# Side-chain changes in a nanobody directed at the Laroyevirus head-to-tail stopper

The surface covered by this nanobody on the Laroyevirus head-to-tail stopper consisted of β-strands and adjoining loops, where nonpolar side chains lay among acidic and basic ones. All structures and binding effects described here were predicted from modelled interfaces, and none was measured.

Target sequence: MIRVDFDVISSMVGPDIPPQRLPHAPRVGDEIELAASGDVFTVKTVTWMLPETIHDEAWVMVRLI

Starting nanobody: QVQLVESGGGLVQAGASLRLSCAASGSGVDVDLALFGWYRQAPGKQRELVAAIVSGGTRGNYADSVKGRFTISRDRAKNMVYLQMNSLKPEDTAVYYCNFLDDDDYGSYESWGQGTQVTVSS

Modelled complex:
């Protein structure tokens, strides 16, 4: 499982999207639907965040539009 | 680059409908992963996002205050973005701006229209 954090580029009036643990990182162009609101976002960028030490886990920042 | 021109604003009574149009032109307007948005600004308030739609997408996202009443849409063939505004309220009175955003980790481009006034009388 990979930690994935989300950042909505055009801060729509919608919920903050909490970090998720996913089997794979999303890919650019994927659509992500929020079940509660029905809002649909499109993955603009996927950025791997490498920690300072090998003992910490890498994680992914996904920017949505 | 991208030029945006809004139209369709006016004075209406509460409960009425209006349709705003945004004509988009220029190089780069037809990029799939760009974002079109409608923003509004009332006197003395900060500009707020109303609705947004991805250039290559079909579904819009909306501010809570307009969900169920407003619909954003895009006609790629005509390079038009629309905002259908139903059940208008005095609180919807503002200047409405069309916005184009193509922003990623490596660069960003943003363009704004000049705005169109919407006034909803009580």
């Amino acid at each position: 499982m990979i930690r994935v954090d989300f950042d909505v580029i055009s801060s729509m009036v919608g919920p903050d999207i909490p970090p998720q643990r996913l089997p794979h990182a999303p890919r650019v162009g994927d659509e992500i639907e929020l079940a509660a609101s029905g809002d649909v976002f499109t993955v603009k960028t996927v950025t791997w965040m490498l920690p300072e030490t090998i003992h910490d886990e890498a994680w992914v920042m996904v920017r949505l539009i | 680059q991208v030029q945006l021109v809004e139209s369709g604003g006016g004075l209406v009574q509460a409960g009425a409908s209006l349709r705003l149009s945004c004509a988009a032109s220029g190089s780069g307007v037809d990029v799939d992963l760009a974002l079109f948005g409608w923003y509004r600004q009332a006197p003395g308030k900060q500009r707020e996002l109303v609705a947004a739609i991805v250039s290559g997408g079909t579904r819009g996202n909306y501010a809570d205050s307009v969900k169920g009443r407003f619909t954003i849409s895009r006609d790629r063939a005509k390079n038009m973005v629309y905002l259908q505004m139903n059940s208008l309220k005095p609180e919807d009175t503002a200047v409405y701006y069309c916005n184009f955003l193509d922003d990623d980790d490596y660069g960003s481009y943003e363009s704004w229209g000049q705005g169109t006034q919407v006034t909803v009388s009580s």

Residues are numbered sequentially along each chain, without an antibody numbering scheme. In the starting model, the binder's CDR1 loop met target K44, CDR2 lay over target E33, V40 and I65, and CDR3 reached target I9, K44, T45 and R63. The framework touched target M12 and D39. Each round was compared with the parent, meaning the best design up to that point.

## Round 1: E110I

Under E110I, predicted affinity for the target went down. Binder E110, in CDR3, had no persistent target contact, and the variant could not be placed reliably, so the contacts did not explain the loss. The starting design remained the parent.

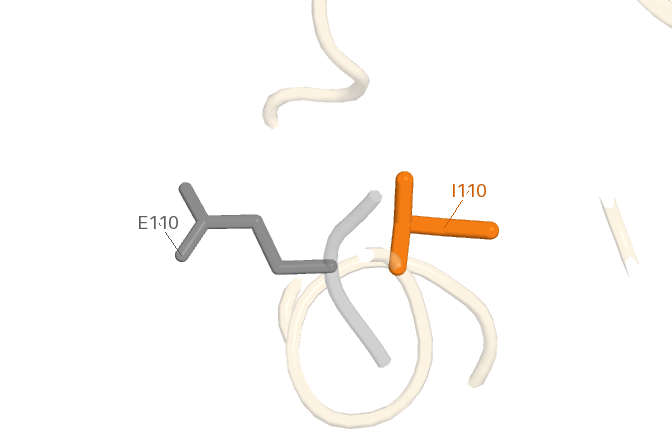
E110I is overlaid on the parent's pose, with the old side chain gray and the new one orange; target residues, blue in other close-ups, are too distant to appear. In every panel, a dashed line is a polar contact in that particular model; some don't hold up in repeat predictions, and the text doesn't count them.

## Round 2: N61I

The N61I variant was predicted to bind worse and was discarded. In CDR2, N61 had formed a hydrogen bond to the backbone of target V40. The variant's position was uncertain, but an isoleucine side chain cannot make that bond, which probably contributed to the decline.

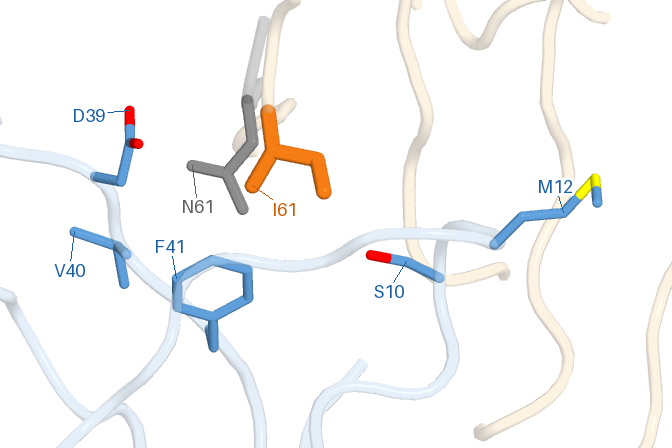
N61I is shown with target S10, M12, D39, V40 and F41.

## Round 3: L33T

In the L33T variant, the modelled interaction was weakened. Binder L33, in CDR1, had rested against target K44 and bonded to it through a backbone hydrogen bond. No dependable arrangement emerged for the variant. Threonine is shorter, more polar and branched near the backbone, so it may have offered less packing or disturbed the loop. Leucine was retained.

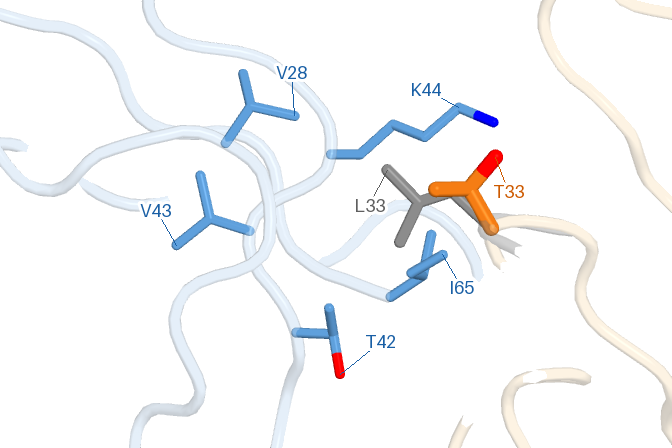
L33T is overlaid on the parent's pose near target V28, T42, V43, K44 and I65.

## Round 4: N61D

If the binder took on N61D, its engagement with the target was expected to be impaired, so asparagine stayed. Aspartate has nearly the same shape but lacks the amide group that can donate a hydrogen bond to the backbone of target V40. It also brings negative charge near target D39. Although this complex was poorly defined, the result and that of N61I together suggested a need for the amide.

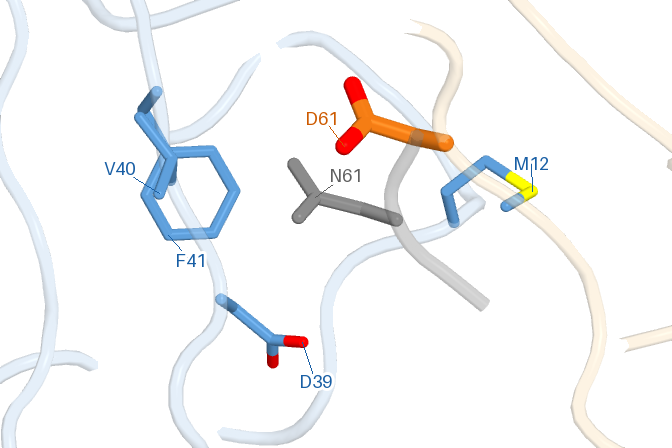
N61D is shown with target M12, D39, V40 and F41.

## Round 5: R59M + N61L + D104L

With R59M + N61L + D104L introduced, computed affinity fell, and the set was dropped. Binder R59, in CDR2, had formed a salt bridge with target E33 and lain against V40, whose backbone was bonded to binder N61. In CDR3, D104 had only grazed target K44, T45 and R63. The variant had no reliable placement. Losing the N61 amide was a plausible cause, but the changes could not be separated.

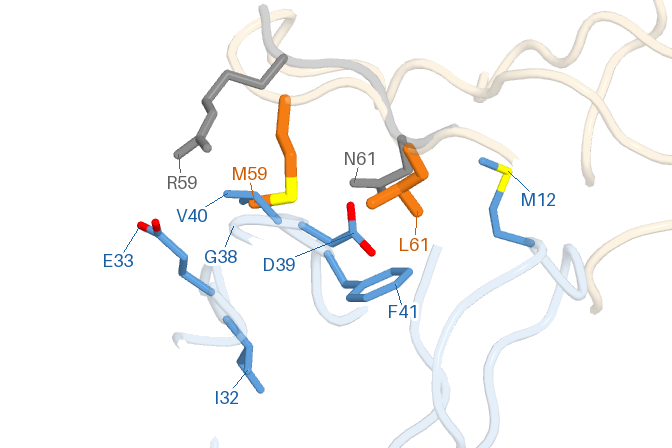
R59M + N61L are overlaid on the parent's pose near target residues including E33, D39 and V40.

## Round 6: L35D

The model output for L35D indicated impaired binding, and the parent stood. Binder L35, in CDR1, had lightly touched target S10 and I65, while the variant's contacts could not be established. A carboxylate is costly to withdraw from water, and it may have been poorly accommodated beside the nonpolar side chain of target I65.

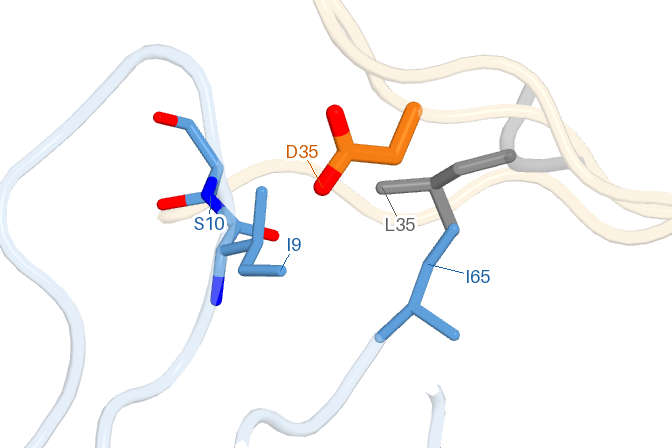
L35D is shown with target I9, S10 and I65.

## Round 7: R59V

Under R59V, predicted affinity held roughly steady. Valine still lay against target V40 but gave up the salt bridge to E33. Elsewhere, binder N99 gained a hydrogen bond to target S11, while binder L101 and W112 settled against target I9 and S11, respectively. Either the salt bridge contributed little or these contacts offset its loss. The change was not carried forward.

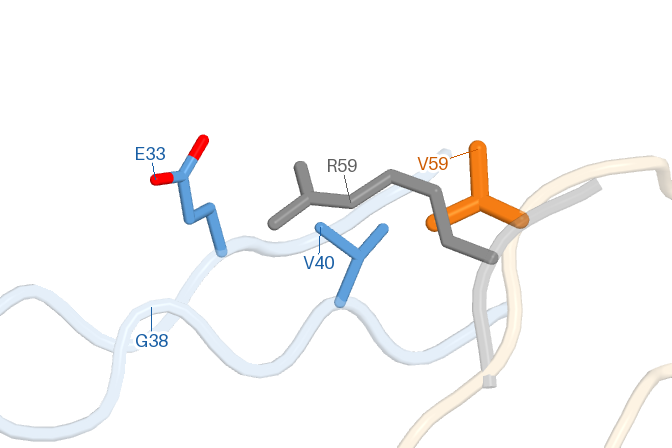
R59V is shown with target E33, G38 and V40.

## Round 8: D105F

The D105F variant was predicted to bind about as well as the parent and was not adopted. In CDR3, D105 had touched target T45 and formed a salt bridge with R63, whereas phenylalanine found no lasting partner. Framework L49 also lost its contact with target M12. These interactions therefore appeared dispensable in this parent.

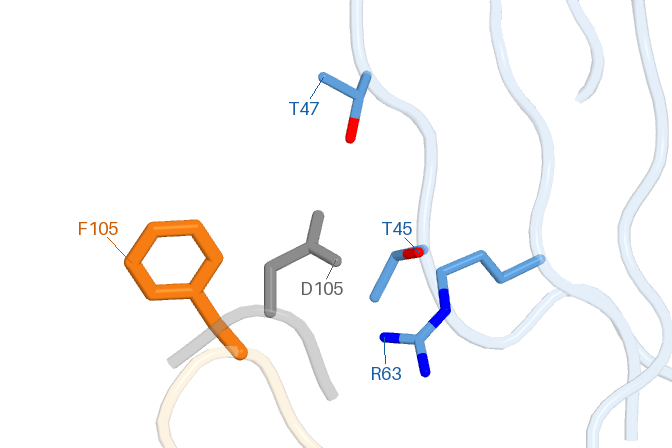
D105F is shown with target T45, T47 and R63.

## Round 9: L101F

In the L101F variant, the modelled interaction was strengthened, making it the new parent. Leucine at this CDR3 position had scarcely reached target I9, but phenylalanine packed against I9, S10 and I65. Its broad ring probably filled space between the target's N-terminal loop and its last residue, shielding nonpolar surface from water. In the binder framework, Y39 gained a hydrogen bond to target S11, and K67 lost its salt bridge to target D39.

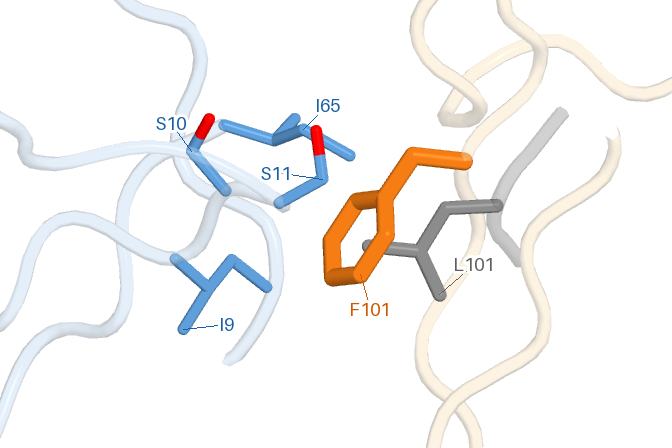
L101F is shown with target I9, S10, S11 and I65.

## Round 10: L33W

If the binder took on L33W, its engagement was expected to suffer, and the change was rejected. Leucine had provided packing and a backbone hydrogen bond at target K44, and the tryptophan variant could not be positioned with confidence. The fused rings may have been too wide to fit while preserving that backbone geometry.

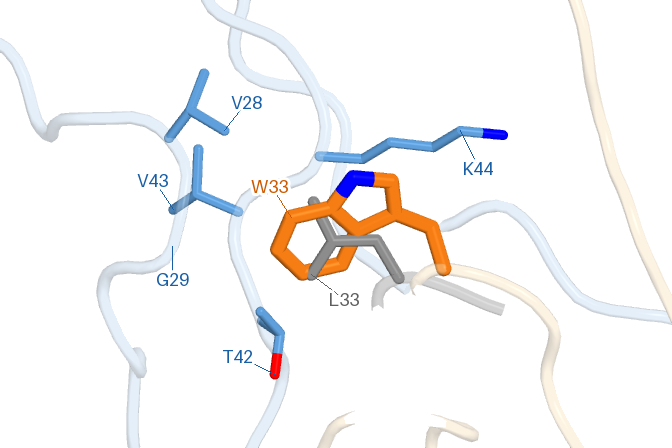
L33W is shown with target V28, G29, T42, V43 and K44.

## Round 11: G57K

With G57K introduced, computed affinity rose, and the change joined L101F in the parent. Glycine at this CDR2 position had made no sustained contact. Lysine formed a hydrogen bond to the backbone of target G29 and lay along E31 and T42. Binder V54 also gained packing against target T42, while binder L33 lost its packing against target K44. The benefit plausibly came from a side chain long enough to reach additional surface. Its positive charge may have suited target E31, although no salt bridge was seen between them.

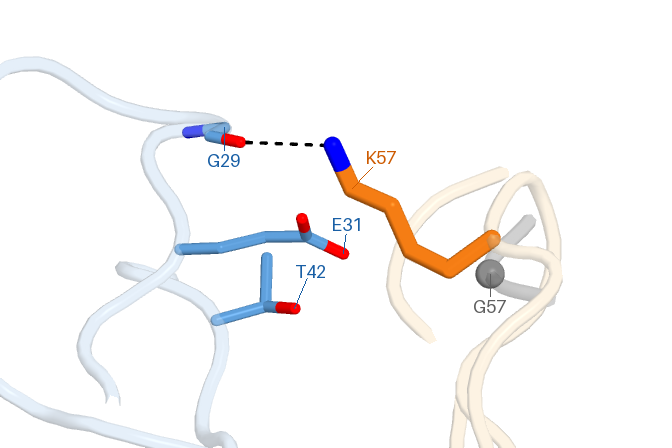
G57K is shown with target G29, E31 and T42.

## Round 12: K57Q

For K57Q, the model indicated impaired binding, so lysine was kept. Glutamine preserved the hydrogen bond to target G29 and the contact with target E31, but no longer lay against T42. New packing between binder N61 and target V40 evidently did not compensate. The comparison suggested that lysine offered more than a hydrogen bond, perhaps through its longer aliphatic stem, its charge or both.

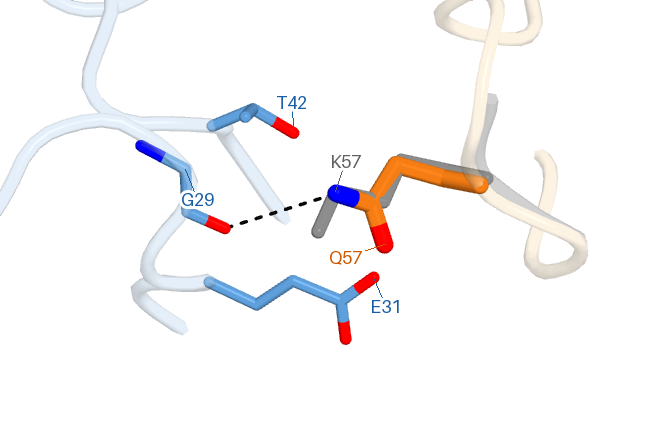
K57Q is shown with target G29, E31 and T42.

## Round 13: D32E + L35Y + V54Y

Under D32E + L35Y + V54Y, predicted affinity went down sharply, and the parent was unchanged. Binder D32, in CDR1, had only brushed target K44. Binder L35 and V54 both rested on target I65, with V54 also meeting T42. Tyrosines may have crowded this compact patch, but the variant gave no trustworthy geometry and no single change could be blamed.

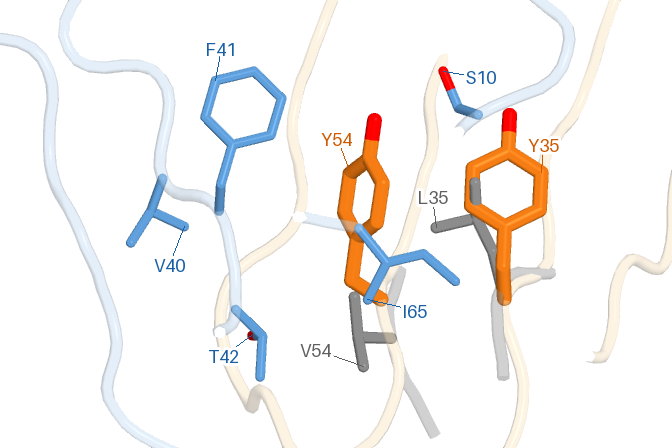
L35Y + V54Y are overlaid on the parent's pose near target S10, V40, F41, T42 and I65.

## Round 14: V31E + G56S + E110I

The V31E + G56S + E110I variant was predicted to bind better and became the parent. Binder positions 31 in CDR1 and 56 in CDR2 made no stable target contact before or after. Binder E110 had by now acquired a hydrogen bond to target S11, which was lost with isoleucine, while binder L33 regained packing against target K44. These contacts did not readily explain the gain. E110I alone had been unfavorable in the starting design, so the accompanying changes or the altered parent presumably mattered.

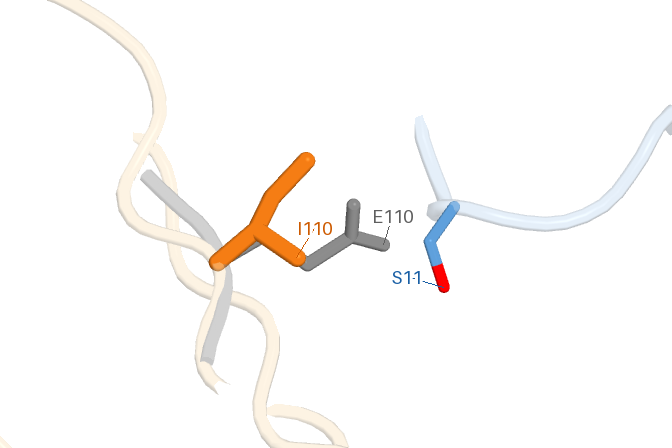
E110I is shown with target S11.

## Round 15: L33N + N99G + D103K

In the L33N + N99G + D103K variant, the modelled interaction was greatly weakened, and the set was discarded. Binder L33 had engaged target K44, and N99 in CDR3 had bonded to target S11. Binder D103 had packed against target I9, made a backbone hydrogen bond to K44 and formed a salt bridge with R63. No credible complex emerged. Reduced packing, a lost side-chain hydrogen bond and a positive charge facing basic target residues could each have contributed.

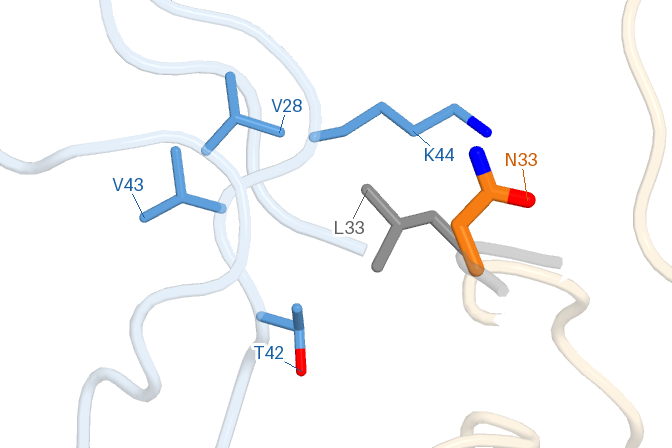
L33N is overlaid on the parent's pose near target V28, T42, V43 and K44.

## Round 16: L33Y

If the binder took on L33Y, its engagement was expected to be roughly preserved. Tyrosine kept the backbone hydrogen bond to target K44 and exchanged packing on that residue for packing on V28, G29 and T42. Its single ring apparently fitted where tryptophan, in an earlier parent, had not, yet the broader contact brought no evident advantage. Leucine remained.

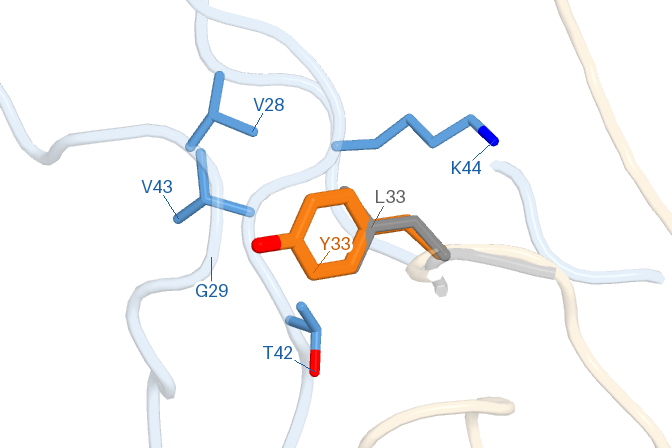
L33Y is shown with target V28, G29, T42, V43 and K44.

## Round 17: A34V

With A34V introduced, computed affinity rose, and the change was kept. Both alanine and valine at this CDR1 position only skimmed target I65, so direct contact did not explain the result. Binder N61 gained packing against target V40, while binder L33 lost it against target K44. The larger, β-branched side chain may have acted indirectly by adjusting how the loops sat.

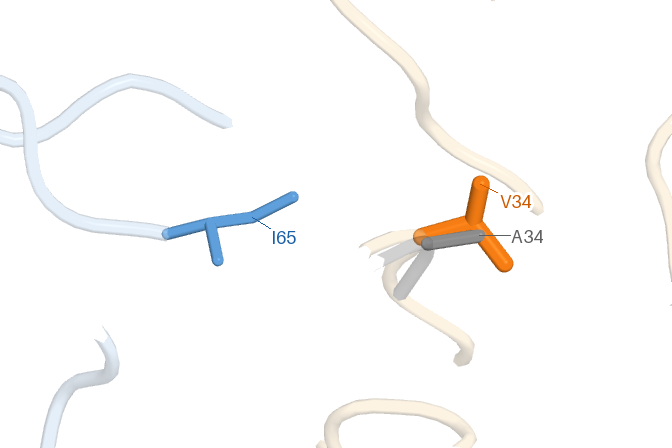
A34V is shown with target I65.

## The design carrying V31E + A34V + G56S + G57K + L101F + E110I

The design from round 17 was the best overall and was predicted to bind far better than the starting nanobody, although confidence in its modelled interface was only moderate.

Final nanobody: QVQLVESGGGLVQAGASLRLSCAASGSGVDEDLVLFGWYRQAPGKQRELVAAIVSSKTRGNYADSVKGRFTISRDRAKNMVYLQMNSLKPEDTAVYYCNFFDDDDYGSYISWGQGTQVTVSS

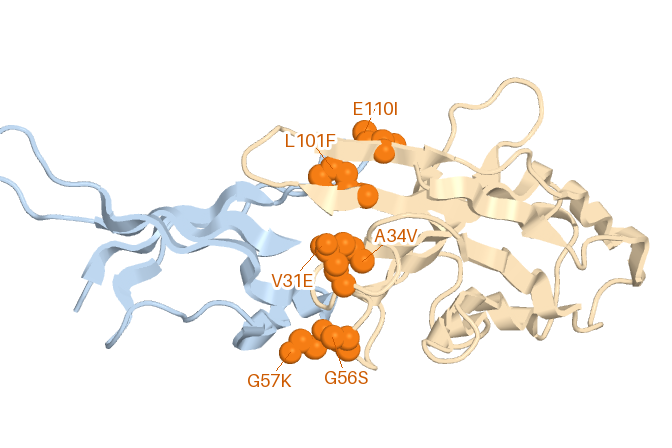
The final complex is shown with the target pale blue, the binder pale orange and the side chains that differ from the start as orange spheres.

The predictions favored a binder that covered the target's nonpolar side chains while making hydrogen bonds to its backbone. The clearest preferences were phenylalanine at binder position 101, spanning target I9, S10 and I65; lysine at 57, reaching target G29 and E31; and asparagine at 61, bonded to target V40. Binder position 33 accepted leucine or tyrosine, each retaining the backbone bond to target K44. Valine was favored over alanine at 34, whereas V31E + G56S + E110I was supported only as a set.

Around these positions in the final model, binder V54 covered target T42 and I65, binder D102 paired with target K44, and binder N99, I110 and W112 gathered at target S11, though the individual worth of these contacts was not established. Binder R59 formed salt bridges with target E31 and E33, yet both it and D105 had earlier been replaced without evident predicted cost.

The predictions argued against isoleucine or aspartate at binder position 61, threonine or tryptophan at 33, aspartate at 35, and glutamine in place of K57. On the less direct evidence of combined changes, they also favored keeping aliphatic side chains at 35 and 54 beside target I65, asparagine at 99, and an acidic residue at 103 near the target's basic K44 and R63.